# A nanobody against a halobacterial output domain

## The starting design

The starting design was a 119-residue nanobody directed at a halobacterial output domain-containing protein.

Target sequence: MDRLFPATYSAGDPRSNVVENGTSHRIDDDETPVQVVVDAVATAENQDATSLSPIYNVVASDALNRLLADNQGDVEVSFTYHGYQVAASSAEVVLKPVE

Starting nanobody: QVQLVESGGGLVQAGGSLRLSCGASGTDVSKNTMGWYRQASGKQRELVASILSGDITVYADSVKGRFTISRDNAKNTVYLQMNSLKPEDTAVYYCKAAEDFYSIDNAYWGQGTQVTVSS

Predicted starting complex, target first:
């Protein structure tokens, strides 16, 4: 079997999808938006979540979680974290590189 | 005394654009959560967009991708750029200043500016 070019995969993250202009990460019922943001960025950086700068330096974690929970998916919150443009709704987190 | 004055409303055809301004006095827009809300006739006032500390932005799903909130701290002014306007966007638009997003009792409101989008 001869491969002239290596394939590029998102093989290590069954929870993410490639979407237009970024990656989308589902928020399951037992997760918070903050947990998913940190985990998605850690995966994108190929690091443990504990190796990232704390998200509370960028956004009040309780405020983000509450804002998305209280608005029943009717809003989107955007901010920059660890070099990514983060867009969070009640159902998903979308990451895009800030470049 | 805190005052918020909205301007930039008017009549525009569907697909058009408007830019709303909210000039603040008696408080700094940089130290507040600032937001735009709208109220169509006979309906409840609803969030359109908000800009929080650290320039975190919040948009209602009905306007994301079409509207952009921003602020100019030197002019003590918050803006709402509204593109691709639809008749459903017709409402009185209000500026809000508050210590945080959830503040109700300590929020300041402008008098509103009418936006009318004709089909």
């Amino acid at each position: 079997m001869d491969r002239l070019f290596p394939a590029t995969y998102s093989a290590g993250d069954p929870r993410s999808n490639v979407v237009e202009n970024g990656t989308s990460h589902r928020i399951d019922d037992d997760e918070t938006p903050v947990q998913v943001v940190v985990d998605a960025v850690a995966t994108a950086e190929n690091q443990d979540a504990t190796s990232l700068s704390p998200i509370y330096n960028v956004v009040a974690s309780d405020a983000l979680n509450r804002l998305l929970a209280d608005n029943q998916g009717d809003v989107e919150v955007s901010f920059t974290y660890h070099g990514y443009q983060v867009a969070a709704s009640s159902a998903e987190v979308v990451l895009k590189p800030v470049e | 005394q805190v005052q918020l004055v909205e301007s930039g409303g008017g009549l525009v055809q569907a697909g058009g654009s408007l830019r709303l301004s909210c000039g603040a006095s008696g408080t700094d827009v940089s130290k507040n959560t600032m937001g735009w809300y709208r109220q169509a006739s006979g309906k409840q006032r609803e969030l359109v967009a908000s800009i929080l500390s650290g320039d975190i932005t919040v948009y209602a799903d009905s306007v994301k991708g079409r509207f952009t909130i921003s602020r100019d701290n030197a002019k003590n002014t918050v803006y709402l750029q509204m593109n691709s306007l639809k008749p459903e966007d017709t409402a009185v638009y209000y500026c809000k200043a508050a210590e945080d997003f959830y503040s109700i009792d300590n929020a300041y409101w402008g008098q509103g500016t009418q936006v009318t989008v004709s089909s």

Residues are numbered sequentially along each chain, not by an antibody scheme. All structures and binding outcomes here came from prediction, not measurement.

The binder's CDR2 lay along a target strand, with binder T57, Y59 and framework D61 forming backbone hydrogen bonds to target S78, E76 and D74, respectively. Binder K64 made a salt bridge with target E76. Binder I56 rested on target V59 and F79, and binder V58 on target L67, V75 and V77. From CDR3, F101 and Y102 met the target helix bearing R66 and L67.

Each variant was made by mutating the best binder design so far.

## The CDR2 strand and the CDR3 tip

The variant with I56->P and S103->A was predicted to be a better binder than the starting design. Proline kept isoleucine's contacts with target V59 and F79, while CDR3 position 103 had no steady contact either way. Proline may have stiffened CDR2, but the two effects were not separated. Both mutations were carried forward.

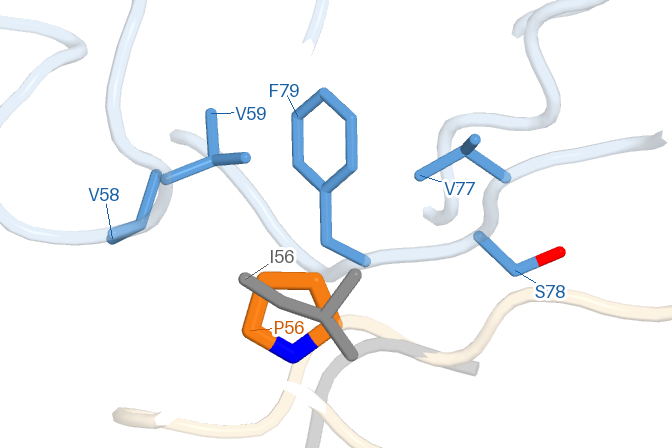
I56->P near target V59 and F79, with the old side chain gray, the new one orange and target residues blue. These views use one predicted model apiece and draw its polar contacts as dashes; only those that persist from model to model count as bonds in the text.

Predicted binding with L52->F and T57->H worsened greatly. In CDR2, L52 had made no steady contact, whereas T57 had paired with the backbone of target S78. The variant could not be placed reliably on the target, so the cause remained unclear.

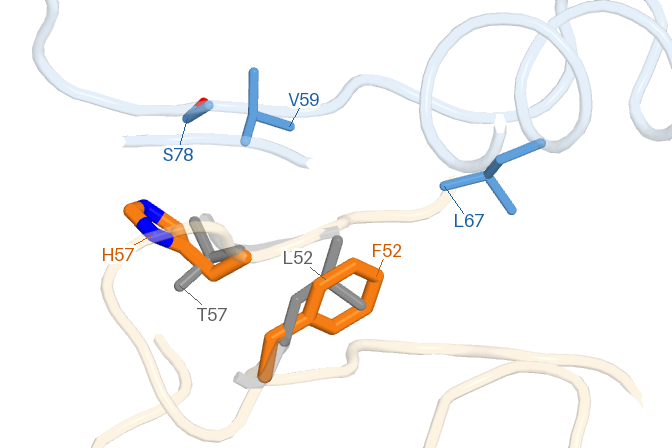
T57->H and L52->F with target V59, L67 and S78.

With Y102->F introduced, the computed affinity rose, and the mutation was kept. Tyrosine had hydrogen-bonded to target D70 and the backbone of R66 and L67. Phenylalanine gave up those bonds but still lay against R66 and L67 and also reached target A63. A nonpolar ring probably suited this helix face better, even though binder D61 now sat near the like-charged target D74.

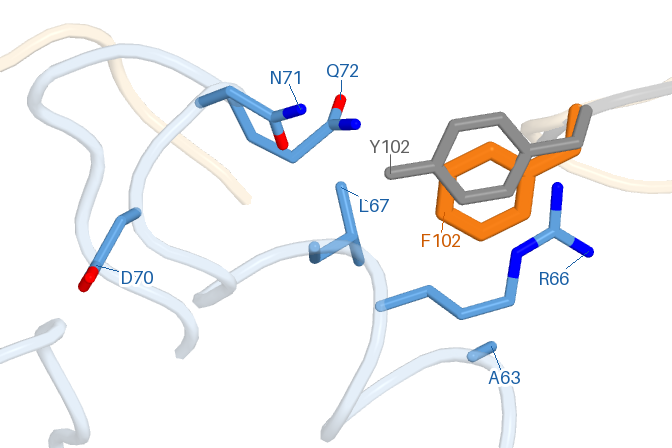
Y102->F beside target A63, R66, L67 and D70.

## The hydrophobic contacts at positions 56 and 102

The variant with P56->I and D105->I appeared to have far lower predicted affinity than the best design so far. The restored isoleucine touched target V59 but lost proline's contact with F79. CDR3 position 105 had no steady contact before or after, although replacing a charge with a hydrophobic group could have altered the loop.

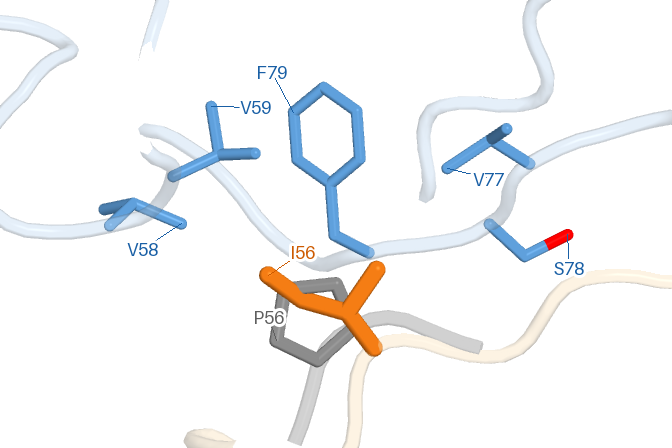
P56->I beside target V59 and F79.

For Y59->T with F102->L, the model indicated essentially unaltered binding, and neither was adopted. Threonine kept the hydrogen bond to target E76, as expected for a bond between backbones. Leucine lost the ring's contacts with target A63, R66 and L67, so the contacts did not explain the even result.

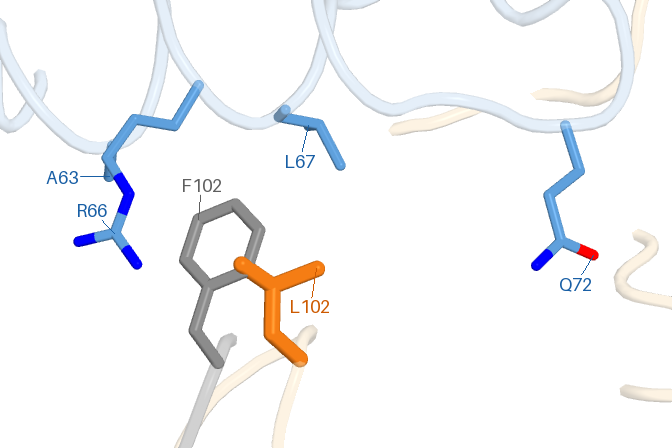
F102->L with target A63, R66 and L67.

The variant with G54->P and F102->N was predicted to bind less well than the best design so far. CDR2 position 54 only grazed target V58 in either form. Asparagine, small and polar, kept none of the ring's helix contacts. That loss may have mattered, as may the backbone restriction imposed by proline.

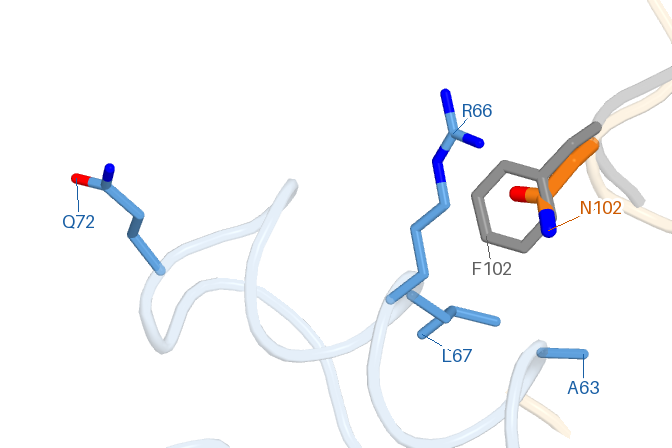
F102->N with target A63, R66 and L67.

Modelled binding with L52->F and F102->L also worsened. Binder position 52 traded a glancing contact with target L67 for packing against target V59, while L102 retained only target A63. Binder D61 no longer lay close to the charge of target D74, but any relief was evidently insufficient.

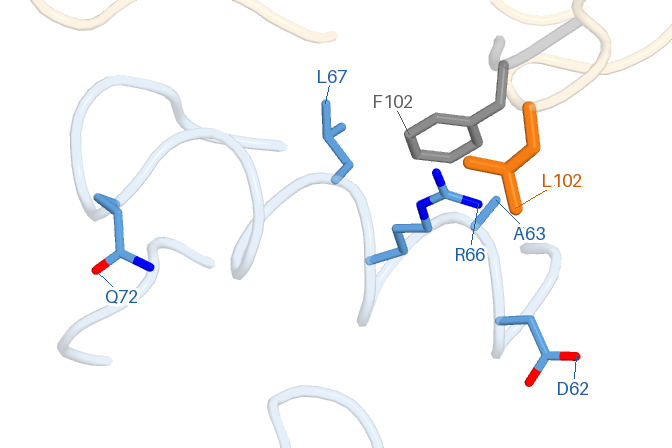
F102->L near target A63, R66 and L67.

With P56->I and T57->L introduced, predicted affinity held about steady, and the design was left unchanged. Isoleucine again touched target V59 without F79, and L57 preserved the backbone bond to target S78. This cast suspicion on D105->I in the earlier large loss, although L57 might have offset a cost of I56 here.

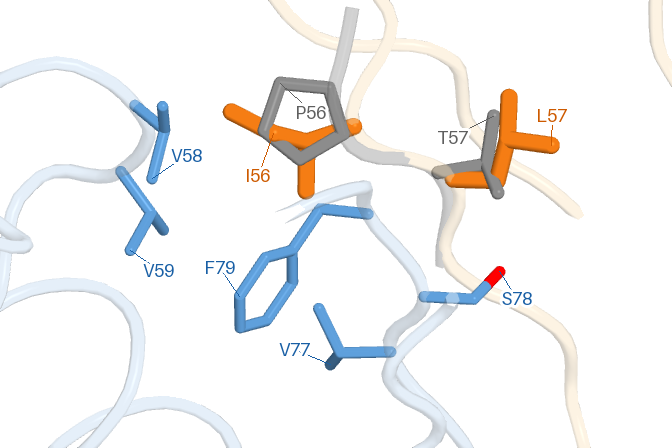
P56->I and T57->L along target V59, S78 and F79.

## The CDR3 aromatic pair and its surroundings

Computed affinity for the variant with T57->G and F101->L seemed far below that of the best design so far. T57 had paired with target S78 and F101 had rested on target L67, but now no dependable pose emerged. Glycine favors strand structure much less than threonine and may have loosened the pairing as CDR3 lost a ring.

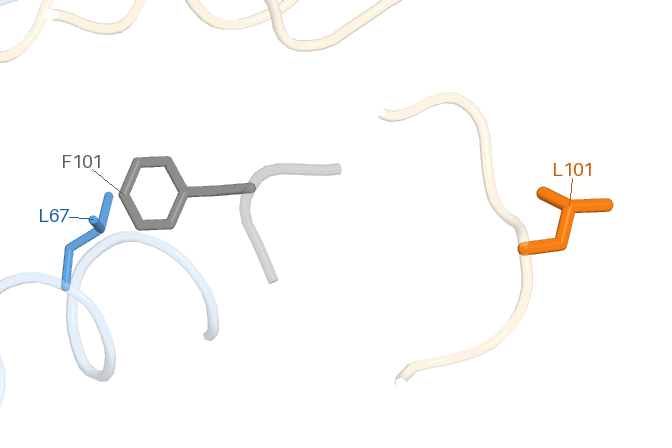
F101->L beside target L67, with the variant laid onto the earlier design's pose.

For F101->M with F102->I, the model indicated severely impaired binding. Methionine kept target L67 and added A63, but isoleucine touched only R66, giving up A63 and L67. The same helix residues were still reached, which suggested that side-chain shape mattered beyond simply making contact.

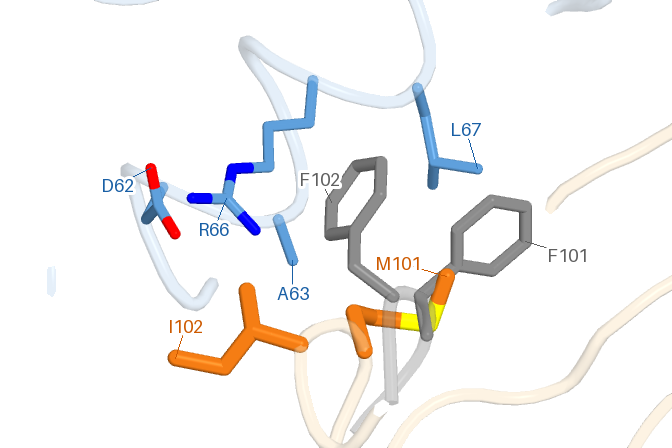
F102->I and F101->M near target A63, R66 and L67, with the old binder laid onto the new pose.

The variant with V58->R and F101->W was predicted to be a far worse binder than the best design so far, and its placement was uncertain. Binder V58 had nestled against target V75 and V77, an unpromising site for a long, charged arginine. Tryptophan may also have been too bulky beside target L67.

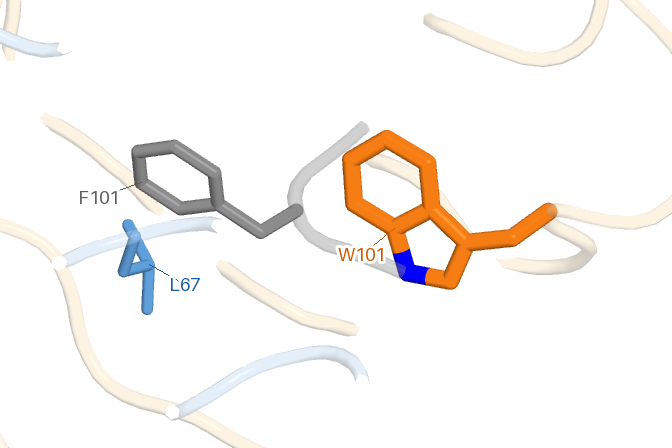
F101->W beside target L67, with the variant laid onto the earlier design's pose.

Predicted binding with F101->L alone worsened. Leucine still touched target L67, so the broad, flat phenyl ring presumably fitted that side chain better. The loss was smaller than when T57->G accompanied it, implying that glycine had added a cost of its own.

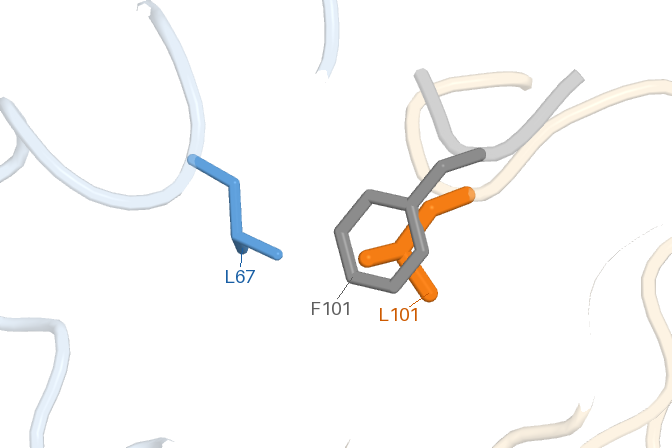
F101->L against target L67.

With S53->L in CDR2 and E99->P in CDR3 introduced, computed affinity rose, and both were carried forward. Neither position touched the target steadily before or after, so contacts offered no explanation. An indirect effect on loop shape was possible.

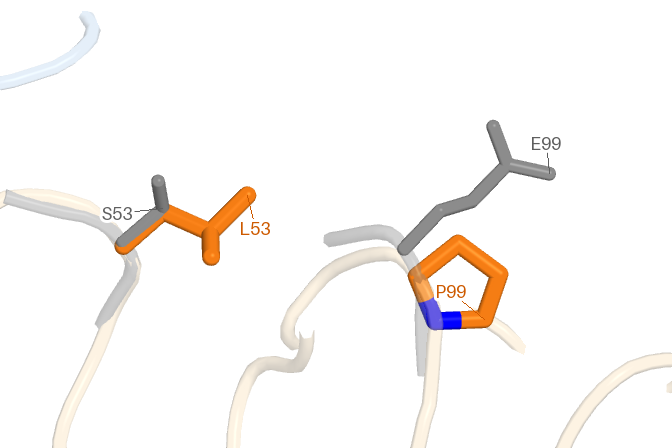
S53->L and E99->P, with no target residue close enough to be drawn.

The variant with F101->L and F102->L appeared to have much lower predicted affinity than the new best design so far. L101 stayed on target L67, while L102 held R66 and L67 but lost A63. Two leucines apparently could not reproduce the fit of two rings against the helix.

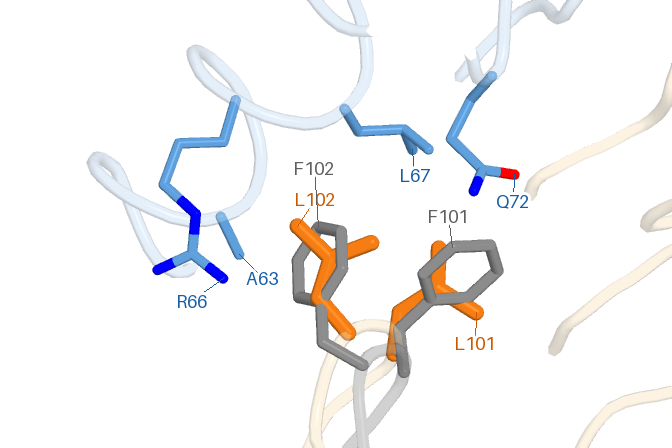
F102->L and F101->L against target A63, R66 and L67.

## The CDR2 strand and its flanks

For T57->Y with V58->N, the model indicated greatly impaired binding and gave no trustworthy pose. Binder T57 had paired with target S78, and binder V58 had sat among target L67, V75 and V77. Polar asparagine was probably ill suited to that hydrophobic cluster, though tyrosine could have contributed.

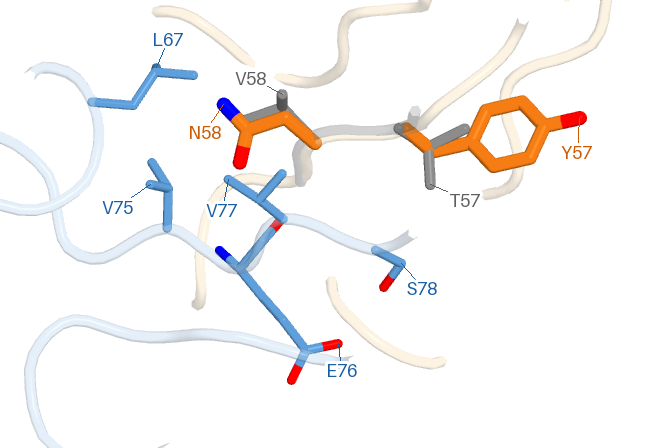
V58->N and T57->Y near target L67, V75, V77 and S78, with the variant laid onto the earlier design's pose.

The variant with T57->L and A107->V was predicted to bind better than the best design so far, and both mutations were kept. Leucine maintained the backbone bond to target S78, and CDR3 position 107 had no steady contact in either form. The unchanged contacts could neither explain the gain nor assign it to one mutation.

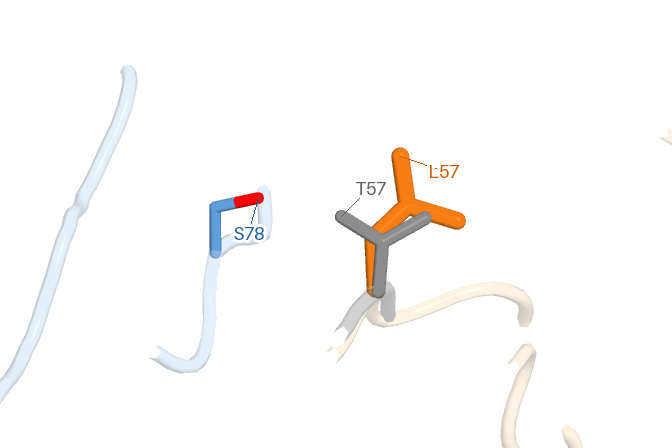
T57->L beside target S78.

Modelled binding with G54->W and F102->I worsened sharply, with no reliable pose. Binder G54 had just brushed target V58, and tryptophan may have found too little room there. Isoleucine also removed the ring that had covered target A63, R66 and L67.

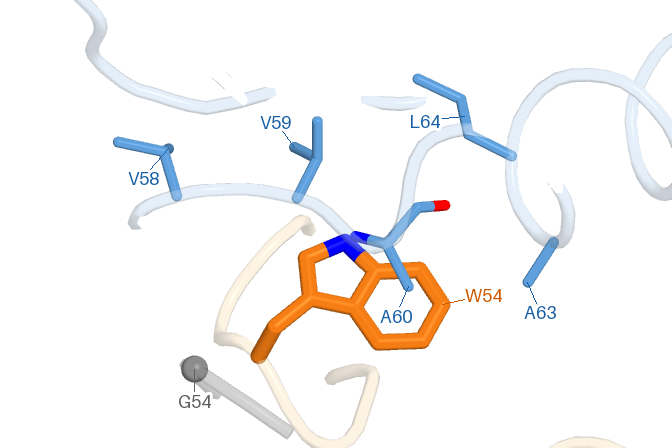
G54->W near target V58, V59 and A63.

## The complete interface

The best design overall carried S53->L, I56->P, T57->L, E99->P, Y102->F, S103->A and A107->V. It was predicted to bind far better than the starting design, with a confidently modelled interface.

Final nanobody: QVQLVESGGGLVQAGGSLRLSCGASGTDVSKNTMGWYRQASGKQRELVASILLGDPLVYADSVKGRFTISRDNAKNTVYLQMNSLKPEDTAVYYCKAAPDFFAIDNVYWGQGTQVTVSS

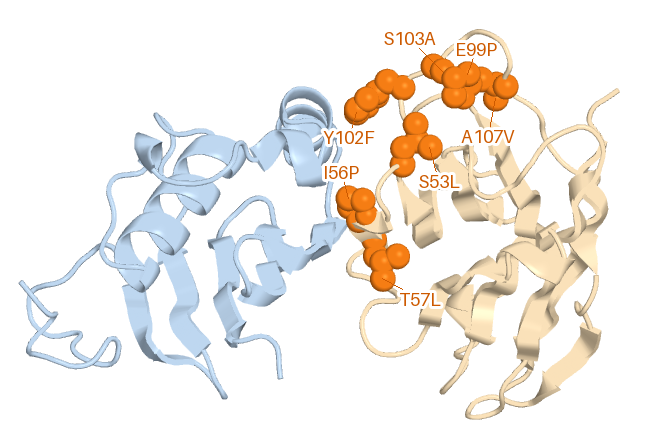
The final complex, with the target pale blue, the binder pale orange and side chains that differ from the start as orange spheres.

## What the target wants

The predictions favored a binder that paired with the target's strand and covered the hydrophobic surface beside it. Binder positions 57, 59 and 61 supplied backbone bonds to target S78, E76 and D74, supported by the salt bridge from binder K64 to target E76. Position 57 accepted threonine or leucine, and position 59 tyrosine or threonine. Proline at binder 56 covered target V59 and F79, and a compact hydrophobic valine at binder 58 fitted target L67, V75 and V77.

Against the helix, the predictions favored phenylalanine at binder 101 and 102. Single mutations supported it over leucine at 101 and over tyrosine at 102, although leucine at 102 was tolerated in one pairing.

The predictions argued against losing both rings and against glycine at binder 57. They also disfavored variants with polar or charged residues at 58, histidine or tyrosine at 57, phenylalanine at 52, isoleucine at 105, or replacements for G54, though each of these was tested only alongside another mutation.